# Fitting a minibinder to an M15 family peptidase

A surface that mixes greasy side chains, exposed backbone and charged groups poses a chemical dilemma. Covering the greasy parts releases water, but polar groups buried along the way need new partners. This site on an M15 family peptidase presented that mixture to an 82-residue minibinder. All structures and binding outcomes here came from computer prediction, and none was measured.

Target sequence: MDIIFTSTYRDHESQNALYAQGRTIKGKIVTNAKGGQSFHNYKVAFDIVIMRNGKPVWNTTGEDGKLWKKVGEIGESCGLEWAGRWQKFKEYAHFQYTKGLTLADFQAGKTI

Starting binder: DRLARAELEKLRRNPEARAASRRANRLLRRGDIDGAVAVFDDFARRNPEFAGLFPFPPPGDGASIERVILSAARKILRVRRQ

This is the structural model for those sequences.
Amino acid sequence: MDIIFTSTYRDHESQNALYAQGRTIKGKIVTNAKGGQSFHNYKVAFDIVIMRNGKPVWNTTGEDGKLWKKVGEIGESCGLEWAGRWQKFKEYAHFQYTKGLTLADFQAGKTI
Amino acid sequence: DRLARAELEKLRRNPEARAASRRANRLLRRGDIDGAVAVFDDFARRNPEFAGLFPFPPPGDGASIERVILSAARKILRVRRQ
């Protein structure tokens, strides 16, 4: 099993460019967060893809879901927050290291 | 999920990005966190269009989040699939 980091830090400008896709720029909508509205903008978040037998694991149910849960729990054991726990907008690929700070705290200039 | 698929597709179309990911996975399995950091920093420096995807944030209050992330990645990579 391998992992690929698909997203780590995004600055505010890069985040605004992603937000513009499917709105003011050609493409599909990929985020609802403007610059400053993503944990990725504050260097405290990252996304991965689990790779198995050279193929990405996109499925989050059944055996693949058990794999994602195991991966998520390992991240949590290291002090990371796993977005697979979120009730709204659940993101199995997304992890954060906020040390209890909220998005609003980071927007106000706090750091970990 | 749509963003993750798009980002993976972009990375997989770049042979150098694929090689960096493979090398980082090997180094992390061996516990070489510093080596994995160097792989990502070097790739991002040489490939500015990926700089916002690979550069890890600087340390916060005395801890390197990059090393926390890569330590977690090392543990994930050691999961046995039987």

The binder's first helix lay against target W58, its second met the target's N-terminus, and a long loop ran past target T8. Its fourth helix covered a hydrophobic patch including target F5, F46 and I74. Each mutant was made from the best design so far, called the template, and compared with it.

## 1. A4M+R5K+A73G+L77T

Against the target, A4M+R5K+A73G+L77T made for a worse predicted binder. Binder M4 and K5 both stayed against target W58, and M4 also reached target A93. However, binder G73 lost alanine's contact with target F5, and T77 only grazed the N-terminal stretch where leucine had rested. Smaller residues with less helical preference may have loosened the fourth helix. The starting design remained the template.

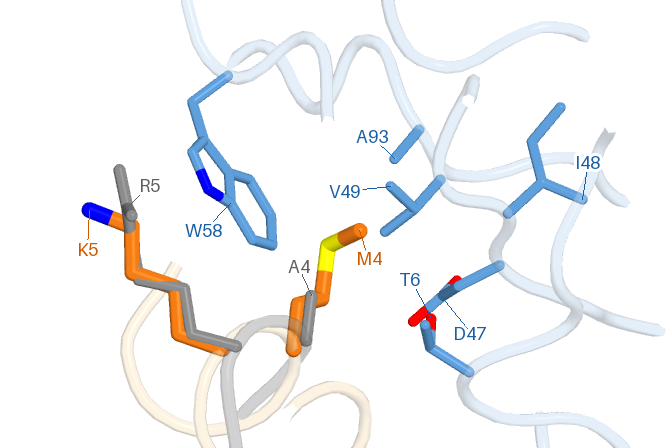
A4M and R5K near target W58 and A93, with old side chains gray, new ones orange and target residues blue. Throughout, dashed lines are the polar contacts of just the one model drawn; the description keeps to bonds found in a majority of the models.

## 2. A73Y+L77R

Applied to the template, A73Y+L77R strongly disfavored predicted binding. Binder Y73 kept target F5 and added I3, while R77 traded leucine's contact with target D2 and I3 for a salt bridge to D2. Binder N25 lost its hydrogen bond to the backbone of target I3, suggesting that the larger side chains crowded this corner. Neither was kept.

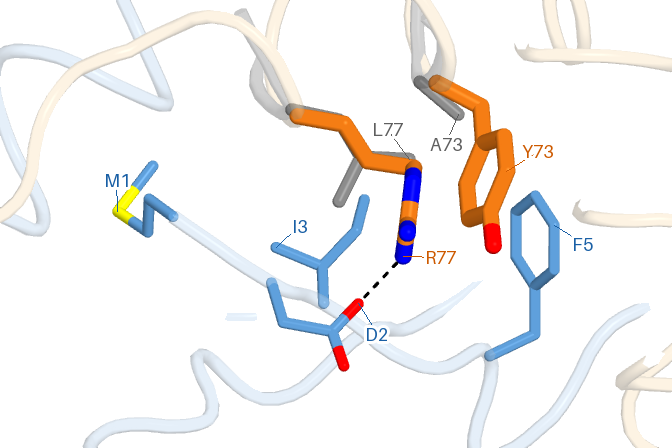
L77R and A73Y beside target D2, I3 and F5.

## 3. R5K+L77F

Due to R5K+L77F, the modelled interaction was undermined. Both positions retained their partners: target W58 for K5, and target D2 and I3 for F77. The losses came elsewhere, as binder N25 drew away from target D2 and binder F56 from target F5. The bulkier ring may have shifted the fit, and the pair was dropped.

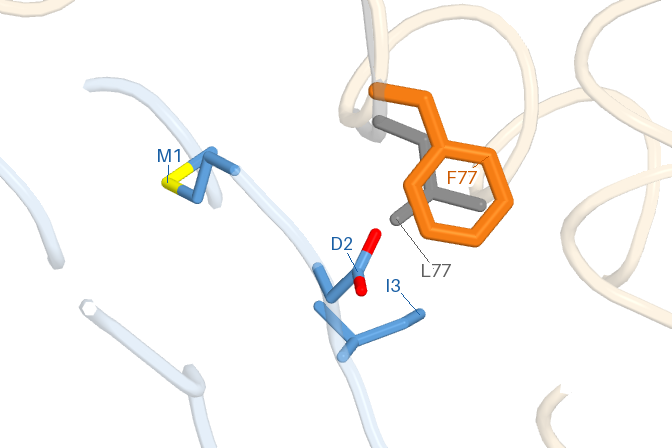
L77F beside target M1, D2 and I3.

## 4. R29M+V79D

The R29M+V79D mutant's predicted binding fell far below the template's. Binder R29 had formed a salt bridge with target D2 and a hydrogen bond to the backbone of target M1, whereas methionine found no lasting partner. Binder D79 turned valine's contact with target K70 into a salt bridge and also touched target I74. That new pairing apparently could not repay the lost one, and the template stood.

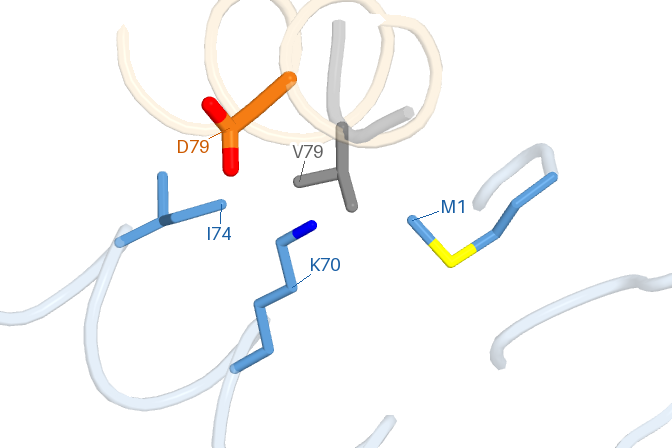
V79D with target M1, K70 and I74.

## 5. N25H+R29A+A72R+L77F

N25H+R29A+A72R+L77F made for a far worse predicted binder. The mutant could not be placed reliably on the target, so its contacts were unknown. In the template, N25 and R29 had held the target's N-terminal backbone, and little A72 had sat against target C78. Removing those polar anchors or forcing arginine into alanine's space could each have hurt. The set was discarded.

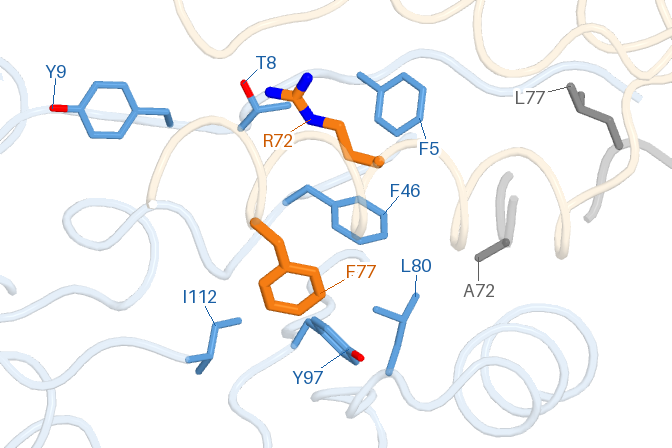
L77F and A72R, with the mutant laid onto the template's pose and target F5, F46, L80 and Y97 among the residues drawn.

## 6. S21Y+V68N

Applied to the template, S21Y+V68N disfavored computed binding. Where binder S21 had only brushed target I4, tyrosine lay against I4 and F5 and hydrogen-bonded to the latter's backbone. Binder N68 kept target Y97 but lost valine's contact with target L80, and the first helix shed contacts with target T6 and V30. A polar amide in a greasy spot may have outweighed the gains, and neither replacement was retained.

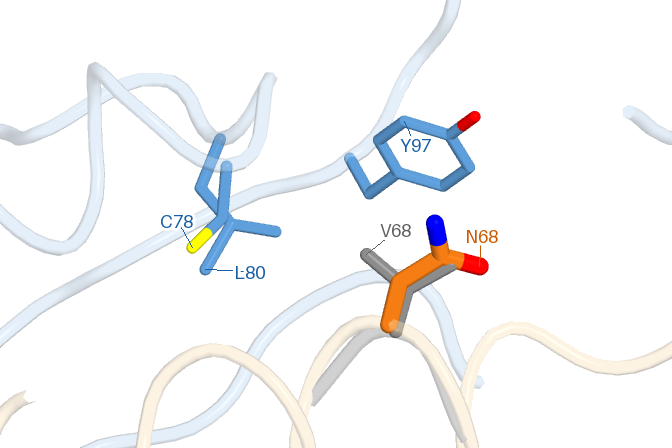
V68N near target C78, L80 and Y97.

## 7. I69K+I76L

With I69K+I76L, the predicted interaction was undermined. Binder K69 still lay against target F5 and F46, and L76 added target I3 to its existing neighbors, V71 and I74. Similar contacts can hide a cost: lysine probably had to give up water beside those rings, with no salt bridge in return. The template was unchanged.

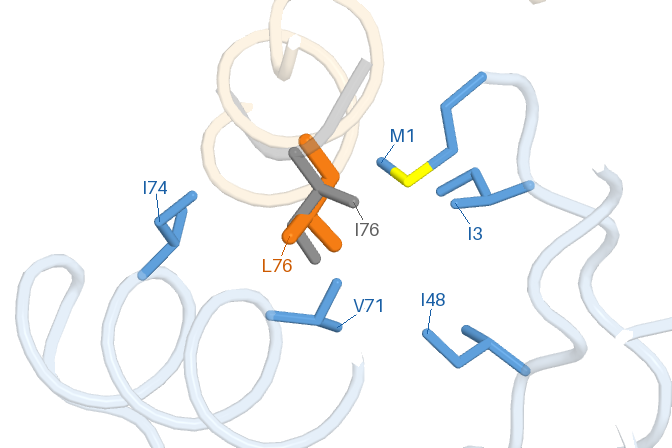
I76L among target I3, V71 and I74.

## 8. L8M+I76V

The L8M+I76V mutant underperformed the template in predicted binding. Binder M8 kept target I4 and W58 but exchanged V49 and P56 for T6 and M51, while binder A4 slipped off W58. Binder V76 still met target V71 and I74, though with a smaller side chain. Either spot may have been filled less snugly, and both replacements were dropped.

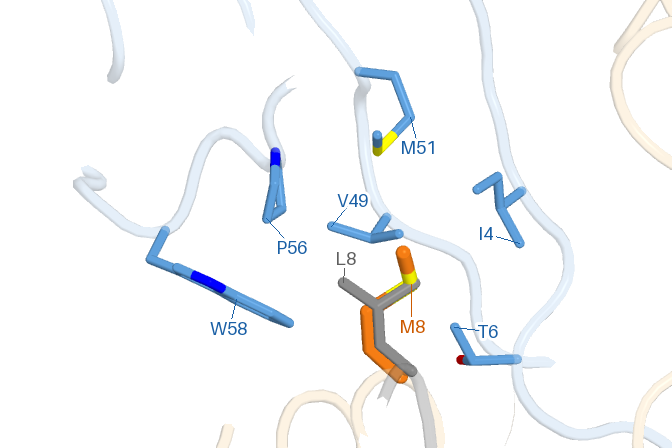
L8M surrounded by target I4, T6, V49, M51, P56 and W58.

## 9. A4R+R12E

Against the target, A4R+R12E made for a better predicted binder. Binder A4 had touched only target W58. Arginine kept that contact, reached target A93 and formed salt bridges with target D47 and E91. Its long stem and charged tip seemed well suited to an aromatic wall beside an acidic pocket.

Binder E12 gave up arginine's hydrogen bond to the backbone of target G54, while binder E7 gained a salt bridge with target R10. R4 was the likelier source of the benefit, although it was not tested alone. Both replacements entered the template.

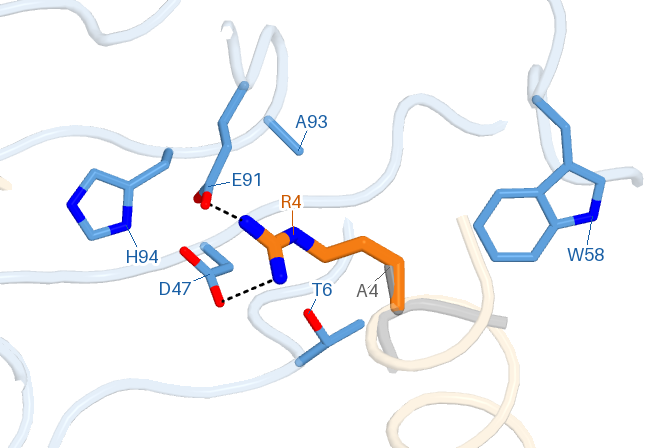
A4R with target D47, W58, E91 and A93.

## 10. A6R+G52S+L53I+P55Y

Applied to the new template, A6R+G52S+L53I+P55Y favored predicted binding. Binder R6 hydrogen-bonded to target Q21, where alanine had lacked a steady partner. In the loop, S52 replaced glycine's glancing contact with backbone hydrogen bonds to target T8. Binder I53 lost leucine's backbone bond to T8, but Y55 gained one while staying against target Y9. The loop may have settled into a better alignment, and the whole set was carried forward.

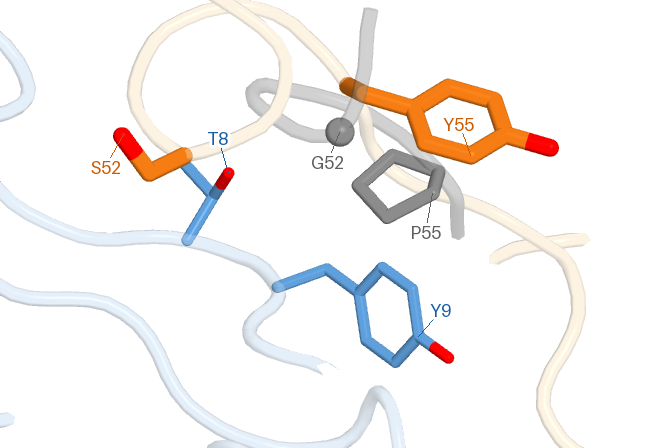
G52S and P55Y beside target T8 and Y9, with the old binder laid onto the new pose.

## 11. R29D+S52E

Due to R29D+S52E, the modelled interaction was weakened. Binder E52 preserved the backbone bonds to target T8, adding a salt bridge with target R10 and a hydrogen bond to target S14. Binder D29, however, lost arginine's hold on target M1 and D2, and might have repelled the latter. That loss plausibly outweighed the loop's gains, so the template stayed.

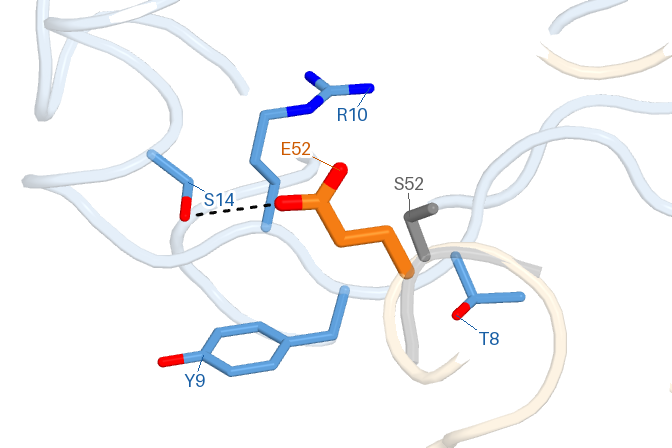
S52E near target T8, R10 and S14.

## 12. F40Y+P59T+I65M+V68I

The F40Y+P59T+I65M+V68I mutant's computed binding fell short of the template's. Locally, little changed: binder Y40 still met target F5, T59 met target I112, and M65 met target V44 and Y97. Binder I68 even added target L80. Yet in the first helix, R4 lost its salt bridges to target D47 and E91. The local contacts did not explain that shift, and the set was left behind.

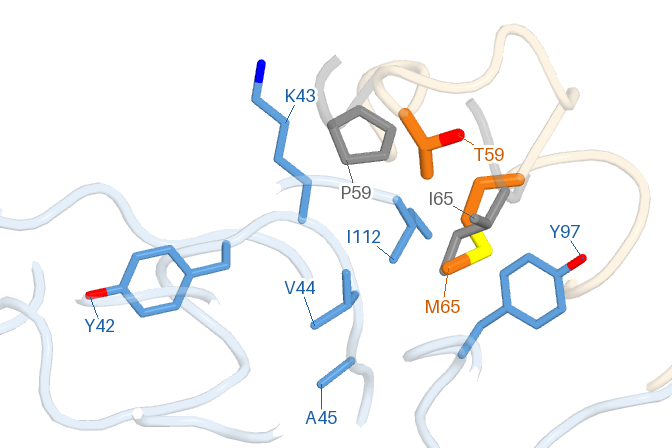
I65M and P59T with target V44, Y97 and I112.

## 13. I69A+R81S

I69A+R81S made for a better predicted binder. Despite its size, binder A69 retained isoleucine's contacts with target F5 and F46, and binder F56 now reached F46 too. Binder S81 nestled against target M1, R52 and L67, where arginine had made no stable contact. Trimming may have let the surfaces close up, while also removing a positive charge near target R52. This mutant became the template.

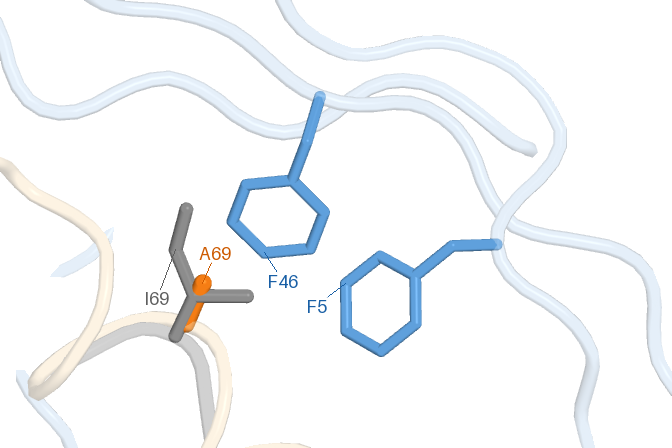
I69A facing target F5 and F46.

## 14. F40Q+S52E+A69F+I76L

Applied to the template, F40Q+S52E+A69F+I76L strongly disfavored predicted binding. Binder Q40 nearly lost target F5, which phenylalanine had covered, and binder F69 met target F46 and L80 rather than F5. Binder E52 again reached target R10 and S14, and L76 kept isoleucine's partners. Uncovering target F5 was a likely cost, along with the broken salt bridge between binder R4 and target E91. Nothing was carried forward.

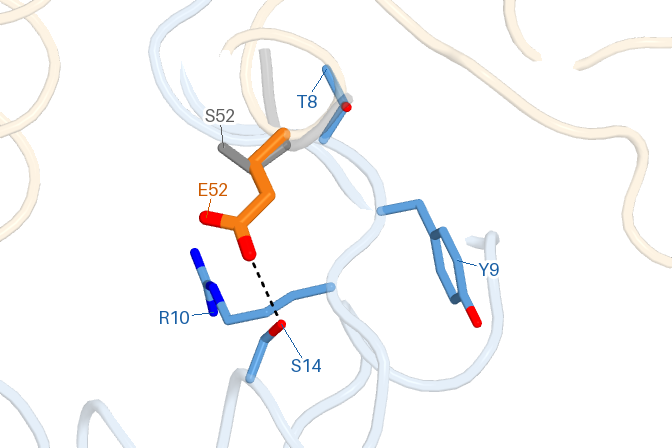
S52E alongside target T8, Y9, R10 and S14.

## 15. L3A+R4A+F56Y+K75R

Due to L3A+R4A+F56Y+K75R, the predicted interaction was severely undermined. Binder A3 lost most of leucine's contact with target L18 and V30, and A4 forfeited the salt bridges to target D47 and E91. Binder Y56 kept target T8 but left F5 and F46. A new hydrogen bond from binder R75 to target S77 seemed small compensation, and the template was retained.

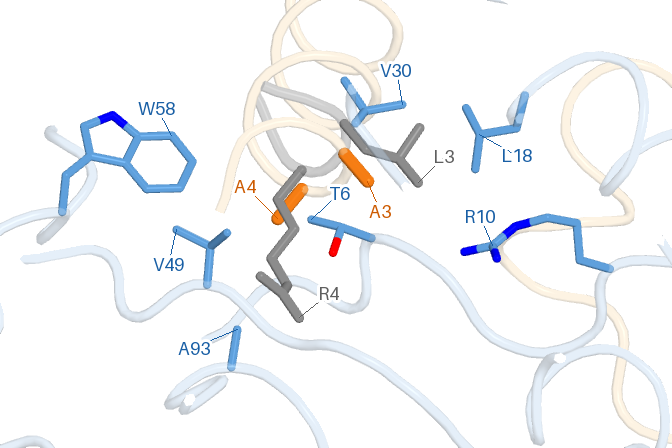
R4A and L3A near target L18, V30, W58 and A93.

## 16. D1W+P57W

The D1W+P57W mutant greatly underperformed the template in predicted binding. Binder W1 extended aspartate's contact with target W58 to T60, W68 and A93, and hydrogen-bonded to the W58 backbone. Binder W57 lost proline's contact with target Y9, while neighboring P58 and P59 lost interactions with target K43. Proline's rigidity may have been shaping the loop. Neither tryptophan was kept.

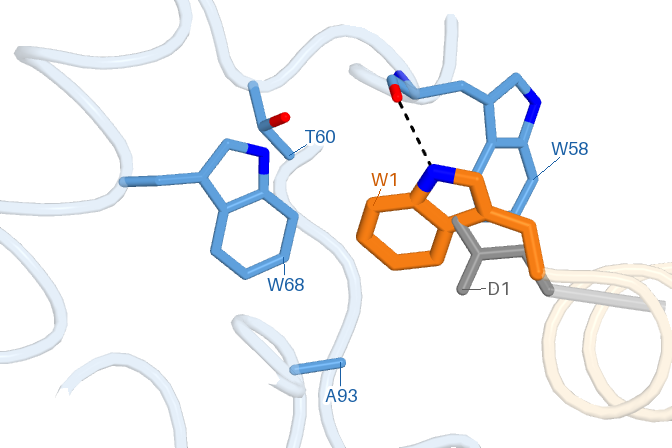
D1W with target W58, T60, W68 and A93.

## The final design and what this target wants

The best design was mutant 13, which carried A4R+A6R+R12E+G52S+L53I+P55Y+I69A+R81S relative to the start. It was predicted to bind far better than the starting design, with a confidently modelled interface.

Final sequence: DRLRRRELEKLERNPEARAASRRANRLLRRGDIDGAVAVFDDFARRNPEFASIFYFPPPGDGASIERVALSAARKILRVRSQ

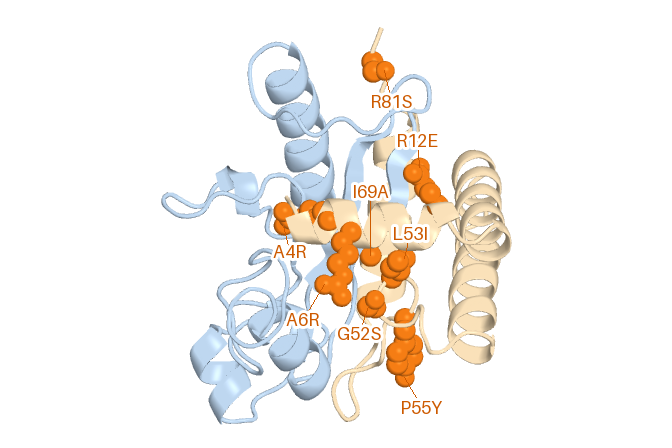
The final complex, with the target pale blue, the binder pale orange and side chains that differ from the start as orange spheres.

Because replacements always came in groups, the preferences of individual positions remain inferences. For polar anchors, the predictions favored arginine at binder position 4 facing target D47 and E91, and binder N25 and R29 holding the target's N-terminus. They also favored a loop whose backbone bonded to target T8, as it did with binder S52 and Y55.

For hydrophobic contact, they favored leucines at binder positions 3, 8 and 77, isoleucine at 76, and phenylalanines at 40 and 56 around target F5. Small residues suited the close approaches: alanine at binder positions 69, 72 and 73, and serine at 81.

The predictions argued against removing binder R4, R29 or P57, putting polar side chains on the hydrophobic patch, or crowding the fourth helix with bulky ones. New contacts repeatedly failed to improve predicted binding when an existing anchor was lost in the same mutant.